# Mutating a nanobody against acyl carrier protein

The target, acyl carrier protein from Comamonadaceae: MPAFVRAFTDLLAAGALWISRPGIRAPGPFRGRPCQGRAWRRAFPHAGKEEIRDFLDMFAGSFLLHAGERLRFAPEDRILDVYAARYPRKGGLGVDAMELEVLALETRGRYGVDLEAIWSEHLTLGELFAACRSGERLPPR

The starting nanobody, numbered sequentially along its chain: QLQLVESGGGLVQAGGSMRLSCAASRNLSIYEIGWHRQAPGKQRELVAKILSTIIDYADSVKGRFTISRDNTKNTVYLQMNSLKVEDTAVYYCAARRIFTGRDYWGQGTQVTVSS

Modelled complex:
């Protein structure tokens, strides 16, 4: 993969230079939720705070959210529910799933995890984080 | 490669019903599946799409058409009720792989609604 593509995805995760707009707030039912940090520490008592933060920053960045929104999401949140809330049903025919493409690239680049290989329609953020923590790497395709 | 095969088209009288099927060659969990149609002289338009429980319809078909999916058969359906002459078109099944954005298209099936 070209270094430019990797640098681009890193900058997206950091809320960065290739997108010259501010990040957006968490969508719909996730907006305004209390901080979910306790839920993360309860679900992953042996994970460091920076480990959880870095994962949630990757997720929020893939969805073009403000960095401050990372703790609106809980381990039990389904990835597709966040995607659906990002694109409400009001004549949104033809909307592309670019956020899921970016998430897949970031997950492989940062953690060596093939998101597609572990994917289910019910996959939660906690399950993805657990896979990222285990260090399970798939052979290169 | 994902292959999509439509079936179920044909001739139907206005007010009638028809069910289209789209059989996929692979499991559908990583695809957004949709039905599109193209009437003579018109641009192709999205009719309905499904990704897991997320379903969306064009305004012109809401309340009359229902998209559904049977994952055990790798098949997506379009139930079309209260058909109108303006529903006459070639109907295409299409899939978008959610992690690459790549599109796959079926060959199309003709639906003709006569008055």
């Amino acid at each position: 993969m070209p270094a430019f593509v990797r640098a681009f995805t890193d900058l997206l995760a950091a809320g960065a230079l290739w997108i010259s707009r501010p990040g957006i707030r968490a969508p719909g039912p996730f907006r305004g939720r209390p901080c979910q940090g306790r839920a993360w520490r309860r679900a992953f008592p042996h994970a460091g705070k920076e480990e959880i933060r870095d994962f949630l920053d990757m997720f929020a960045g893939s969805f073009l959210l403000h960095a401050g929104e990372r703790l609106r999401f809980a381990p039990e949140d389904r990835i597709l529910d966040v995607y659906a809330a990002r694109y409400p049903r009001k004549g949104g025919l033809g909307v592309d799933a670019m956020e899921l493409e970016v998430l897949a690239l970031e997950t492989r680049g940062r953690y060596g995890v093939d998101l597609e290989a572990i994917w289910s329609e019910h996959l939660t953020l906690g399950e993805l984080f657990a896979a990222c923590r285990s260090g399970e790497r798939l052979p290169p395709r | 490669q994902l292959q999509l095969v439509e079936s179920g088209g044909g001739l139907v009288q206005a007010g009638g019903s028809m069910r289209l099927s789209c059989a996929a060659s692979r499991n559908l969990s990583i695809y957004e599946i949709g039905w599109h149609r193209q009437a003579p002289g018109k641009q192709r338009e999205l009719v309905a799409k499904i990704l897991s429980t997320i379903i969306d319809y064009a305004d012109s078909v809401k309340g009359r058409f229902t998209i559904s999916r049977d994952n055990t058969k790798n098949t997506v359906y379009l139930q079309m009720n209260s058909l109108k002459v303006e529903d006459t078109a070639v109907y295409y099944c299409a899939a978008r792989r959610i992690f690459t954005g790549r599109d796959y298209w079926g060959q199309g099936t003709q639906v003709t609604v006569s008055s």

All structures and binding effects here are computed predictions, not measurements.

## Ile30His + Ser52Arg + Asp56Met

Is it true that Ile30His + Ser52Arg + Asp56Met leaves binding unaffected? No, predicted binding drops sharply.

In the starting binder, Ile30 in the CDR1 loop rests against target Glu116 and Trp119, while Ser52 and Asp56 in CDR2 meet target Glu121 and Leu93, respectively. The mutant cannot be placed reliably on the target. A more polar residue at 30 or a much longer one at 52 may fit poorly, but their effects cannot be separated. The starting design remains the current lead.

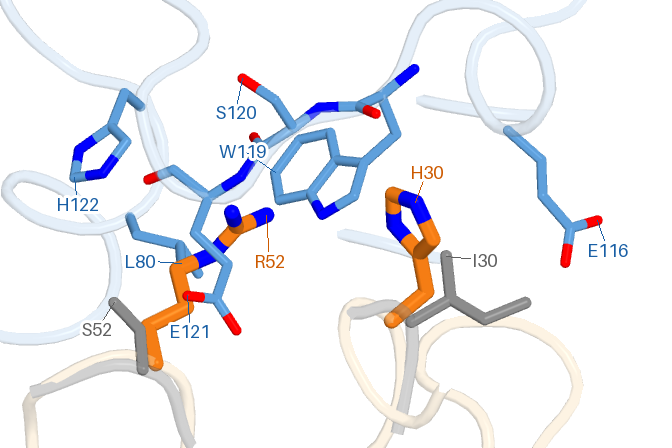
Ile30His and Ser52Arg overlaid on the earlier pose near target Glu116, Trp119 and Glu121, with old side chains gray, new ones orange and target residues blue. In every panel, a dashed line is a polar contact in that particular model; only those that persist from model to model count as bonds in the text.

## Thr53Asp

Is Thr53Asp bad news for binding? No, the prediction is good news.

The binder's Thr53, in CDR2, has no steady partner, whereas aspartate forms a salt bridge with target Arg78. This is the only mutation, so it earns the credit, probably by placing a negative charge within reach of a positive one. The mutant becomes the current lead.

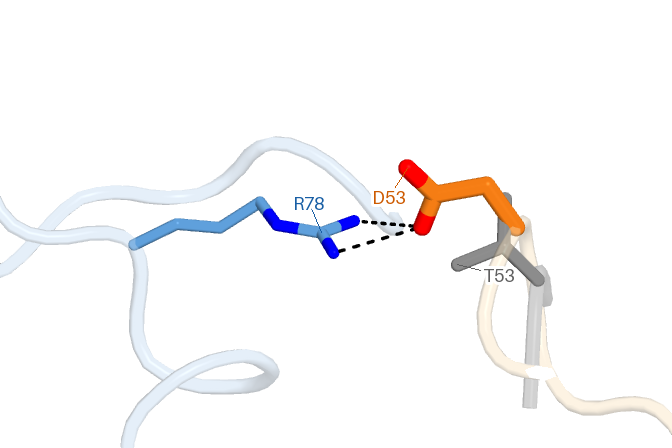
Thr53Asp beside target Arg78.

## Glu32Leu + Lys49Phe + Ala95Tyr

Weaker or stronger: the binder with Glu32Leu + Lys49Phe + Ala95Tyr? Much weaker, the prediction says.

In CDR1, Leu32 reaches target Val95 and Asp96, where glutamate made no lasting contact. In CDR2, Phe49 keeps lysine's contact with target Leu93 and adds Val95, while binder position 95, in CDR3, stays out of contact. However, the binder shifts and its Asp53 loses the salt bridge to target Arg78. The added hydrophobic contact apparently cannot make up for the disruption, and the mutations are dropped.

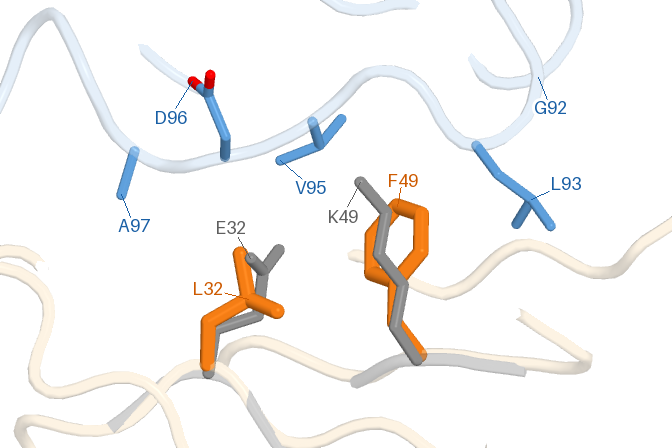
Lys49Phe and Glu32Leu near target Leu93, Val95 and Asp96, with the old binder overlaid on the new pose.

## Asp53Gly + Arg96Lys

Would the Asp53Gly + Arg96Lys mutant bind better or worse than the current lead? Worse, by prediction.

In the binder's CDR3, Arg96 only grazes target Val95, and lysine gains a salt bridge to target Asp96. Glycine at 53, though, gives up the bridge to target Arg78 and may loosen its loop. That loss seems to outweigh the gain, so the current lead stays.

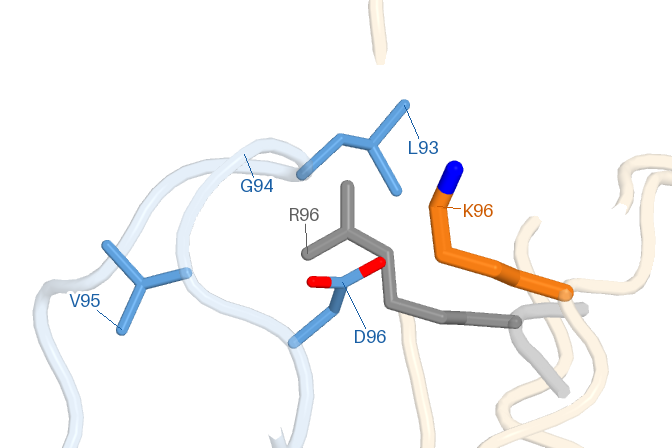
Arg96Lys beside target Val95 and Asp96.

## Ala58Tyr + Ala94Leu + Arg96Val

Is binding lost with Ala58Tyr + Ala94Leu + Arg96Val? No, it is predicted to stay about the same.

Binder positions 58 in CDR2 and 94 in CDR3 make no steady contact before or after, and Val96 loses only arginine's light touch on target Val95. The pose moves, but these side chains seem to have had little to lose. None of the mutations is kept.

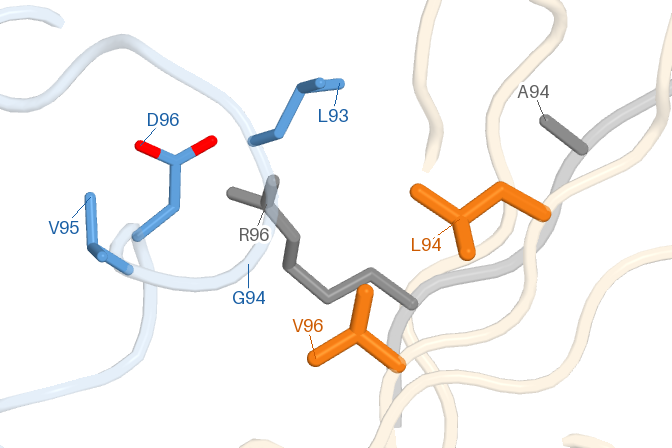
Arg96Val and Ala94Leu with the target stretch from Leu93 to Asp96.

## Ser29Asn + Asp53Glu + Arg97Asn

Is it true that Ser29Asn + Asp53Glu + Arg97Asn makes no difference to binding? No, predicted binding rises.

Asn29 in CDR1 keeps serine's backbone hydrogen bond to target Trp119 and its contact with Glu121, and adds a hydrogen bond to the Trp119 backbone. The binder's Arg96 also gains a salt bridge to target Asp96.

Against that, Glu53 loses the bridge to target Arg78, Asn97 in CDR3 loses the bridge to target Glu116, and binder Gly101 loses its backbone hydrogen bond to target Glu101. Such mixed contacts do not readily explain the improvement. All three mutations enter the current lead.

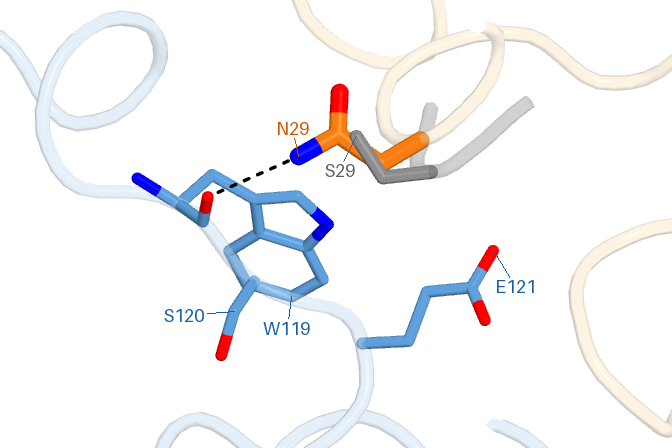
Ser29Asn beside target Trp119, Ser120 and Glu121.

## Arg26His + Asn29Trp + Ile55Trp

May I ask whether Arg26His + Asn29Trp + Ile55Trp is bad news? Yes, it is bad news for predicted binding.

Trp29 loses asparagine's hydrogen bonds and only brushes target Trp119 and Glu121. In CDR2, Trp55 gives up isoleucine's faint contact with target Arg89, and position 26 in CDR1 is out of contact either way. The lost hydrogen bonds are a plausible cause, and the mutant is set aside.

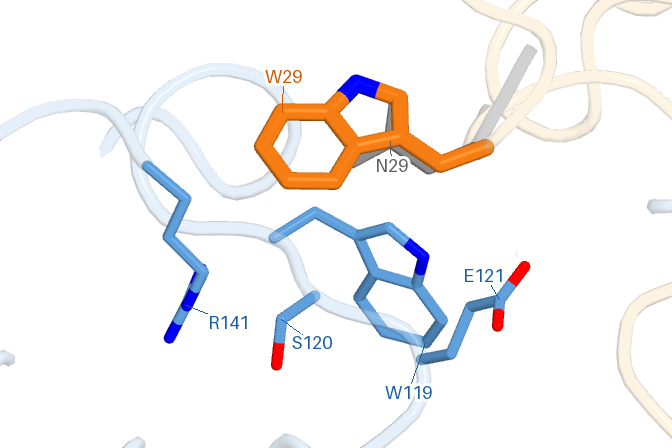
Asn29Trp near target Trp119 and Glu121.

## Arg26Asn + Phe99Asn

Weaker or stronger: the binder carrying Arg26Asn + Phe99Asn? Far weaker in the prediction.

Phe99 in CDR3 nestles among target Leu100, Ala104, Leu115, Glu116 and Trp119, a largely hydrophobic patch that suits an aromatic ring. With small, polar asparagine there, no dependable bound arrangement emerges. Since binder Arg26 has no steady contact, losing the ring is the likelier cause. Neither mutation is kept.

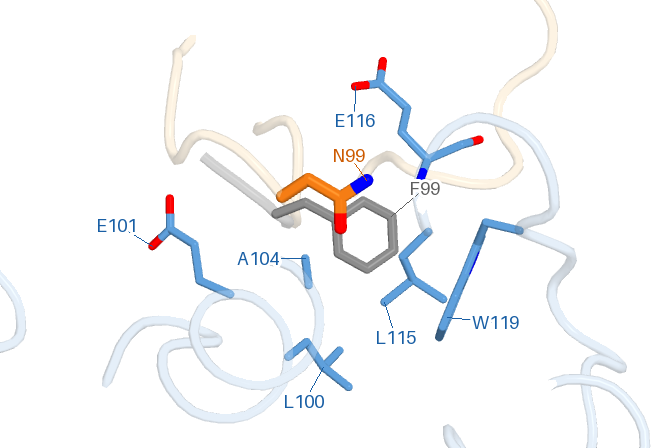
Phe99Asn with target Leu100, Ala104, Leu115 and Trp119.

## Asn29Phe + Glu32Trp

Would Asn29Phe + Glu32Trp bind better or worse than the current lead? It is expected to bind far worse.

Phe29 keeps the backbone hydrogen bond to target Trp119 and the contact with Glu121, but lacks asparagine's side-chain hydrogen bond. Unlike glutamate, Trp32 touches and hydrogen bonds to target Tyr83, and binder Gly101 regains its bond to target Glu101. These contacts do not explain so large a drop, though the bulky rings may be hard to accommodate. The current lead stands.

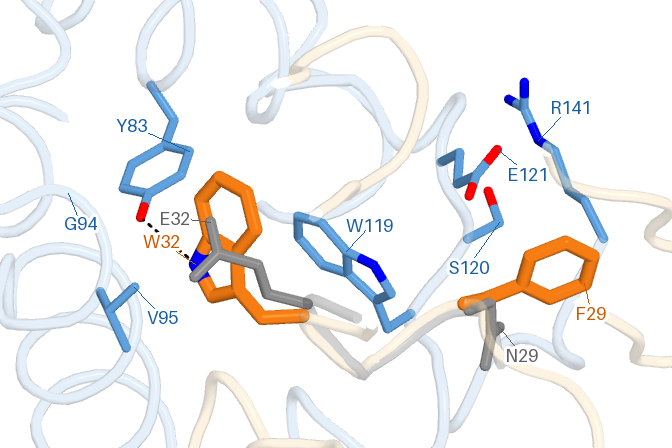
Asn29Phe and Glu32Trp with target Tyr83, Trp119 and Glu121.

## Glu53Phe + Ile54Phe

Is binding lost with Glu53Phe + Ile54Phe? Yes, computed binding declines steeply.

Ile54 in CDR2 lies against Tyr83 and Ala84 on a target helix. Phenylalanine keeps Ala84 but trades Tyr83 for Leu80, while Phe53, replacing an unpaired glutamate, only skims target Asp81. Binder Gly101 recovers its bond to target Glu101, but binder Asn29 and Asp56 lose their contacts with target Glu121 and Arg89. Adjacent rings may be too bulky to sit well on this helix, and both are discarded.

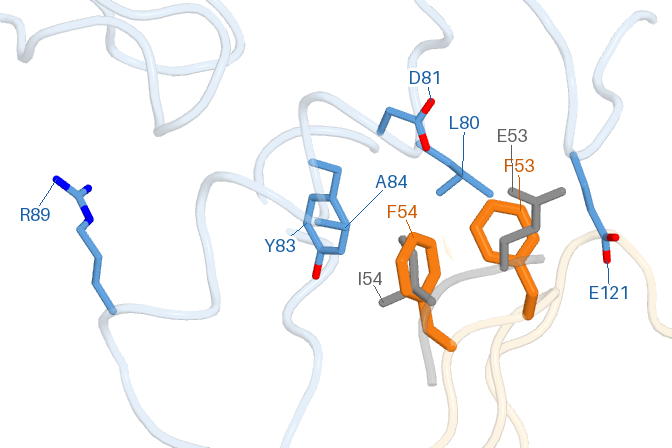
Ile54Phe and Glu53Phe near target Leu80, Asp81, Tyr83 and Ala84.

## Ser52Asn + Phe99Arg + Thr100Lys

Is it true that Ser52Asn + Phe99Arg + Thr100Lys leaves binding as it is? No, modelled binding falls a long way.

In the current lead, Ser52 hydrogen bonds to target Glu121, Phe99 covers the hydrophobic patch, and Thr100 in CDR3 lightly touches target Glu101 and Glu116. The mutant has no trustworthy pose to compare. A charge in place of the ring is a likely problem, though the other mutations may contribute. None is carried forward.

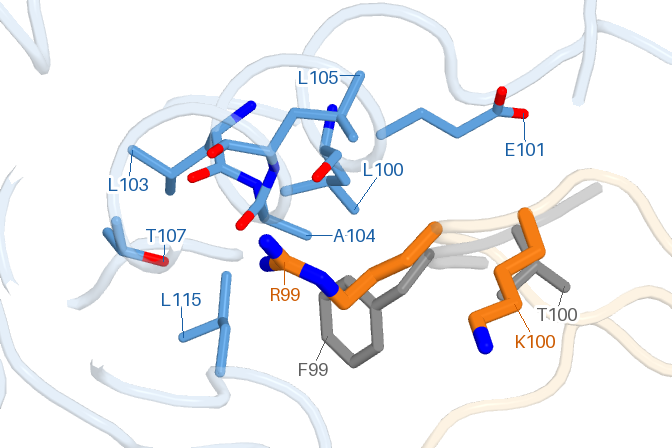
Phe99Arg and Thr100Lys overlaid on the earlier pose near target Leu100, Glu101, Ala104 and Leu115.

## Glu32Gln + Glu53Asp

Does Glu32Gln + Glu53Asp spell bad news for binding? No, it is predicted to be good news.

Neither binder glutamate has a steady partner. Gln32 now hydrogen bonds to target Asp96, plausibly because a neutral amide can donate to a carboxylate that glutamate would repel. The shorter Asp53 restores the salt bridge to target Arg78, despite sitting near the like charge of target Asp81, and binder Ser52 gains a hydrogen bond to the same arginine. Either mutation may drive the gain, and both join the current lead.

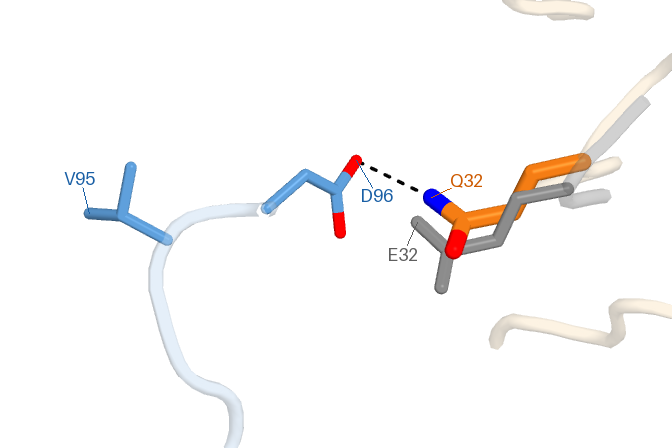
Glu32Gln beside target Val95 and Asp96.

## Asn29Ser + Ile33Val

Weaker or stronger: the binder with Asn29Ser + Ile33Val? Neither, as predicted binding is about the same.

Ser29 keeps the backbone hydrogen bond to target Trp119, loses asparagine's extra one and picks up contact with target Glu121. Position 33 in CDR1 has no steady contact in either form. This suggests that the extra bond is dispensable. The current lead is unchanged.

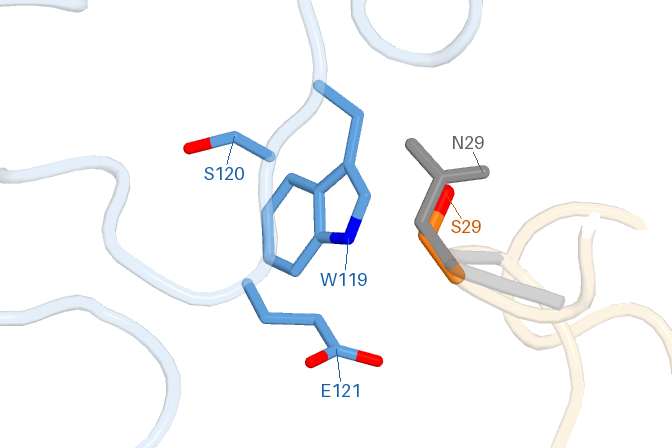
Asn29Ser beside target Trp119, Ser120 and Glu121.

## Ala58Ile + Asn97His

Would the Ala58Ile + Asn97His mutant bind better or worse than the current lead? Neither, as the two are predicted to be about level.

Binder Ala58 now touches target Leu93, and isoleucine does the same. His97 turns asparagine's glancing contact with target Glu116 into a hydrogen bond, while binder Asn29 loses its side-chain bond to the backbone of target Trp119. The changes may cancel out, and neither mutation is kept.

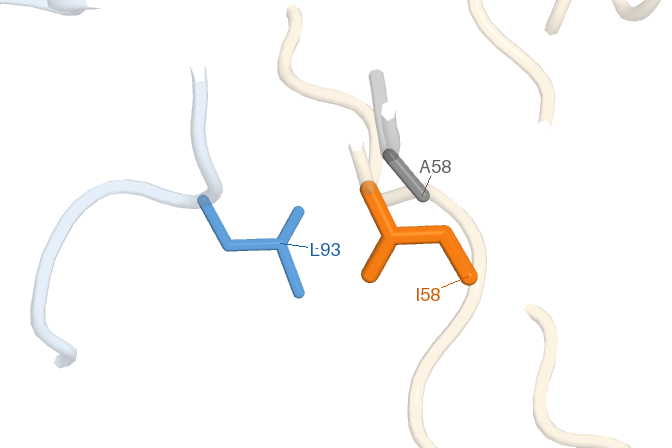
Ala58Ile beside target Leu93.

## Ile54Arg + Asp56Glu + Tyr57Met

Is binding lost with Ile54Arg + Asp56Glu + Tyr57Met? Yes, predicted binding declines.

In this CDR2 stretch, Arg54 leaves target Tyr83, forms a salt bridge with Asp81 and lies against Ala84, Gly92 and Leu93. Glu56 trades contact with target Arg89 for a brush with Lys90 and Leu93, and Met57 loses tyrosine's slight touch on target Gly92 and Leu93.

The binder shifts, so that its Leu51 meets target Leu93 in place of its Leu46, and its Gln32 and Lys49 both let go of target Asp96. The new salt bridge apparently does not repay these losses, and the current lead stays.

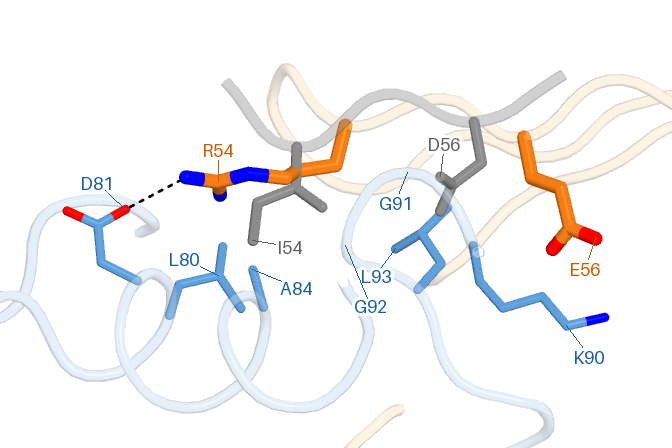
Ile54Arg and Asp56Glu near target Asp81, Ala84, Lys90 and Leu93.

## Phe99Arg

Is it true that Phe99Arg alone leaves binding unaffected? No, predicted binding drops drastically.

Replacing the ring that lies among target Leu100, Ala104, Leu115, Glu116 and Trp119 is enough to leave the binder without a reliable placement. Even with acidic target residues nearby, arginine seems a poor substitute on this hydrophobic surface. The binder keeps Phe99.

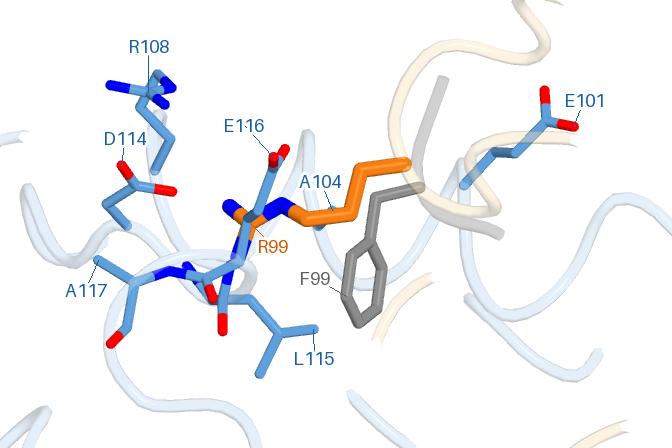
Phe99Arg overlaid on the earlier pose near target Glu101, Ala104, Leu115 and Glu116.

## Ile54Ser + Ile55Tyr

Is Ile54Ser + Ile55Tyr bad news for the binder? Yes, it is expected to bind less well.

Ser54 only grazes target Ala84, where isoleucine covers both Tyr83 and Ala84, and Tyr55 loses a light contact with target Arg89. Binder Ser52 also loses its hydrogen bond to target Arg78. Binder Asp53 is no longer close to target Asp81, but that relief seems too small to offset the losses. The mutations are dropped.

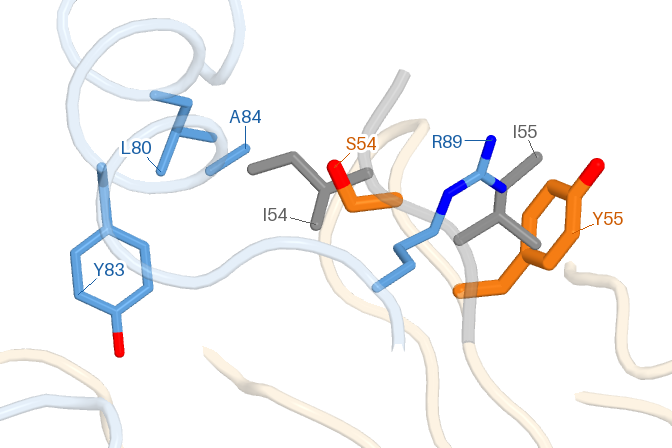
Ile54Ser and Ile55Tyr near target Tyr83, Ala84 and Arg89.

## The final design: Ser29Asn + Glu32Gln + Thr53Asp + Arg97Asn

The best design overall is the one reached with Glu32Gln + Glu53Asp. It is predicted to bind far better than the starting nanobody, and its interface is modelled with confidence.

Its sequence: QLQLVESGGGLVQAGGSMRLSCAASRNLNIYQIGWHRQAPGKQRELVAKILSDIIDYADSVKGRFTISRDNTKNTVYLQMNSLKVEDTAVYYCAARNIFTGRDYWGQGTQVTVSS

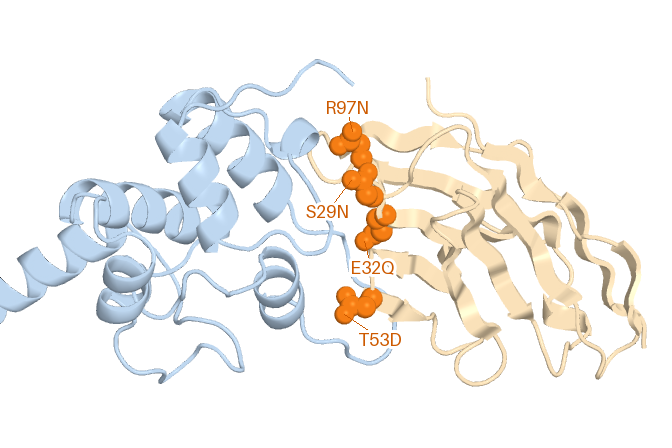
The whole final complex, with the target pale blue, the binder pale orange and side chains that differ from the start as orange spheres.

## What this target wants from a binder

The predictions most clearly favor keeping phenylalanine at binder position 99, on the hydrophobic patch around target Leu100, Ala104, Leu115 and Trp119. Binder Ile30 and Ile98 also lean on that tryptophan. Elsewhere, a medium-sized hydrophobic side chain, Ile54, suits target Tyr83 and Ala84, and binder Leu46, Lys49 and Ala58 gather around target Leu93.

Around these contacts, the predictions favor well-matched polar groups. Aspartate at 53 pairs with target Arg78, and the small Ser52 hydrogen bonds to target Arg78 and Glu121, the latter also paired with binder Arg69. Target Asp96 is met by the binder's neutral Gln32 and positive Lys49 and Arg96. At 29, either asparagine or serine supports the backbone bond to target Trp119, while binder positions 58 and 97 appear tolerant.

The predictions disfavor polar or charged replacements at 99. With less certainty, because the mutations came in groups, they also disfavor large rings at 29, bulky hydrophobic residues at 32, longer side chains at 52, and swapping Ile54 for something bulkier, charged, or small and polar. An added contact is no guarantee of better predicted binding, especially when it shifts the binder away from partners it already has.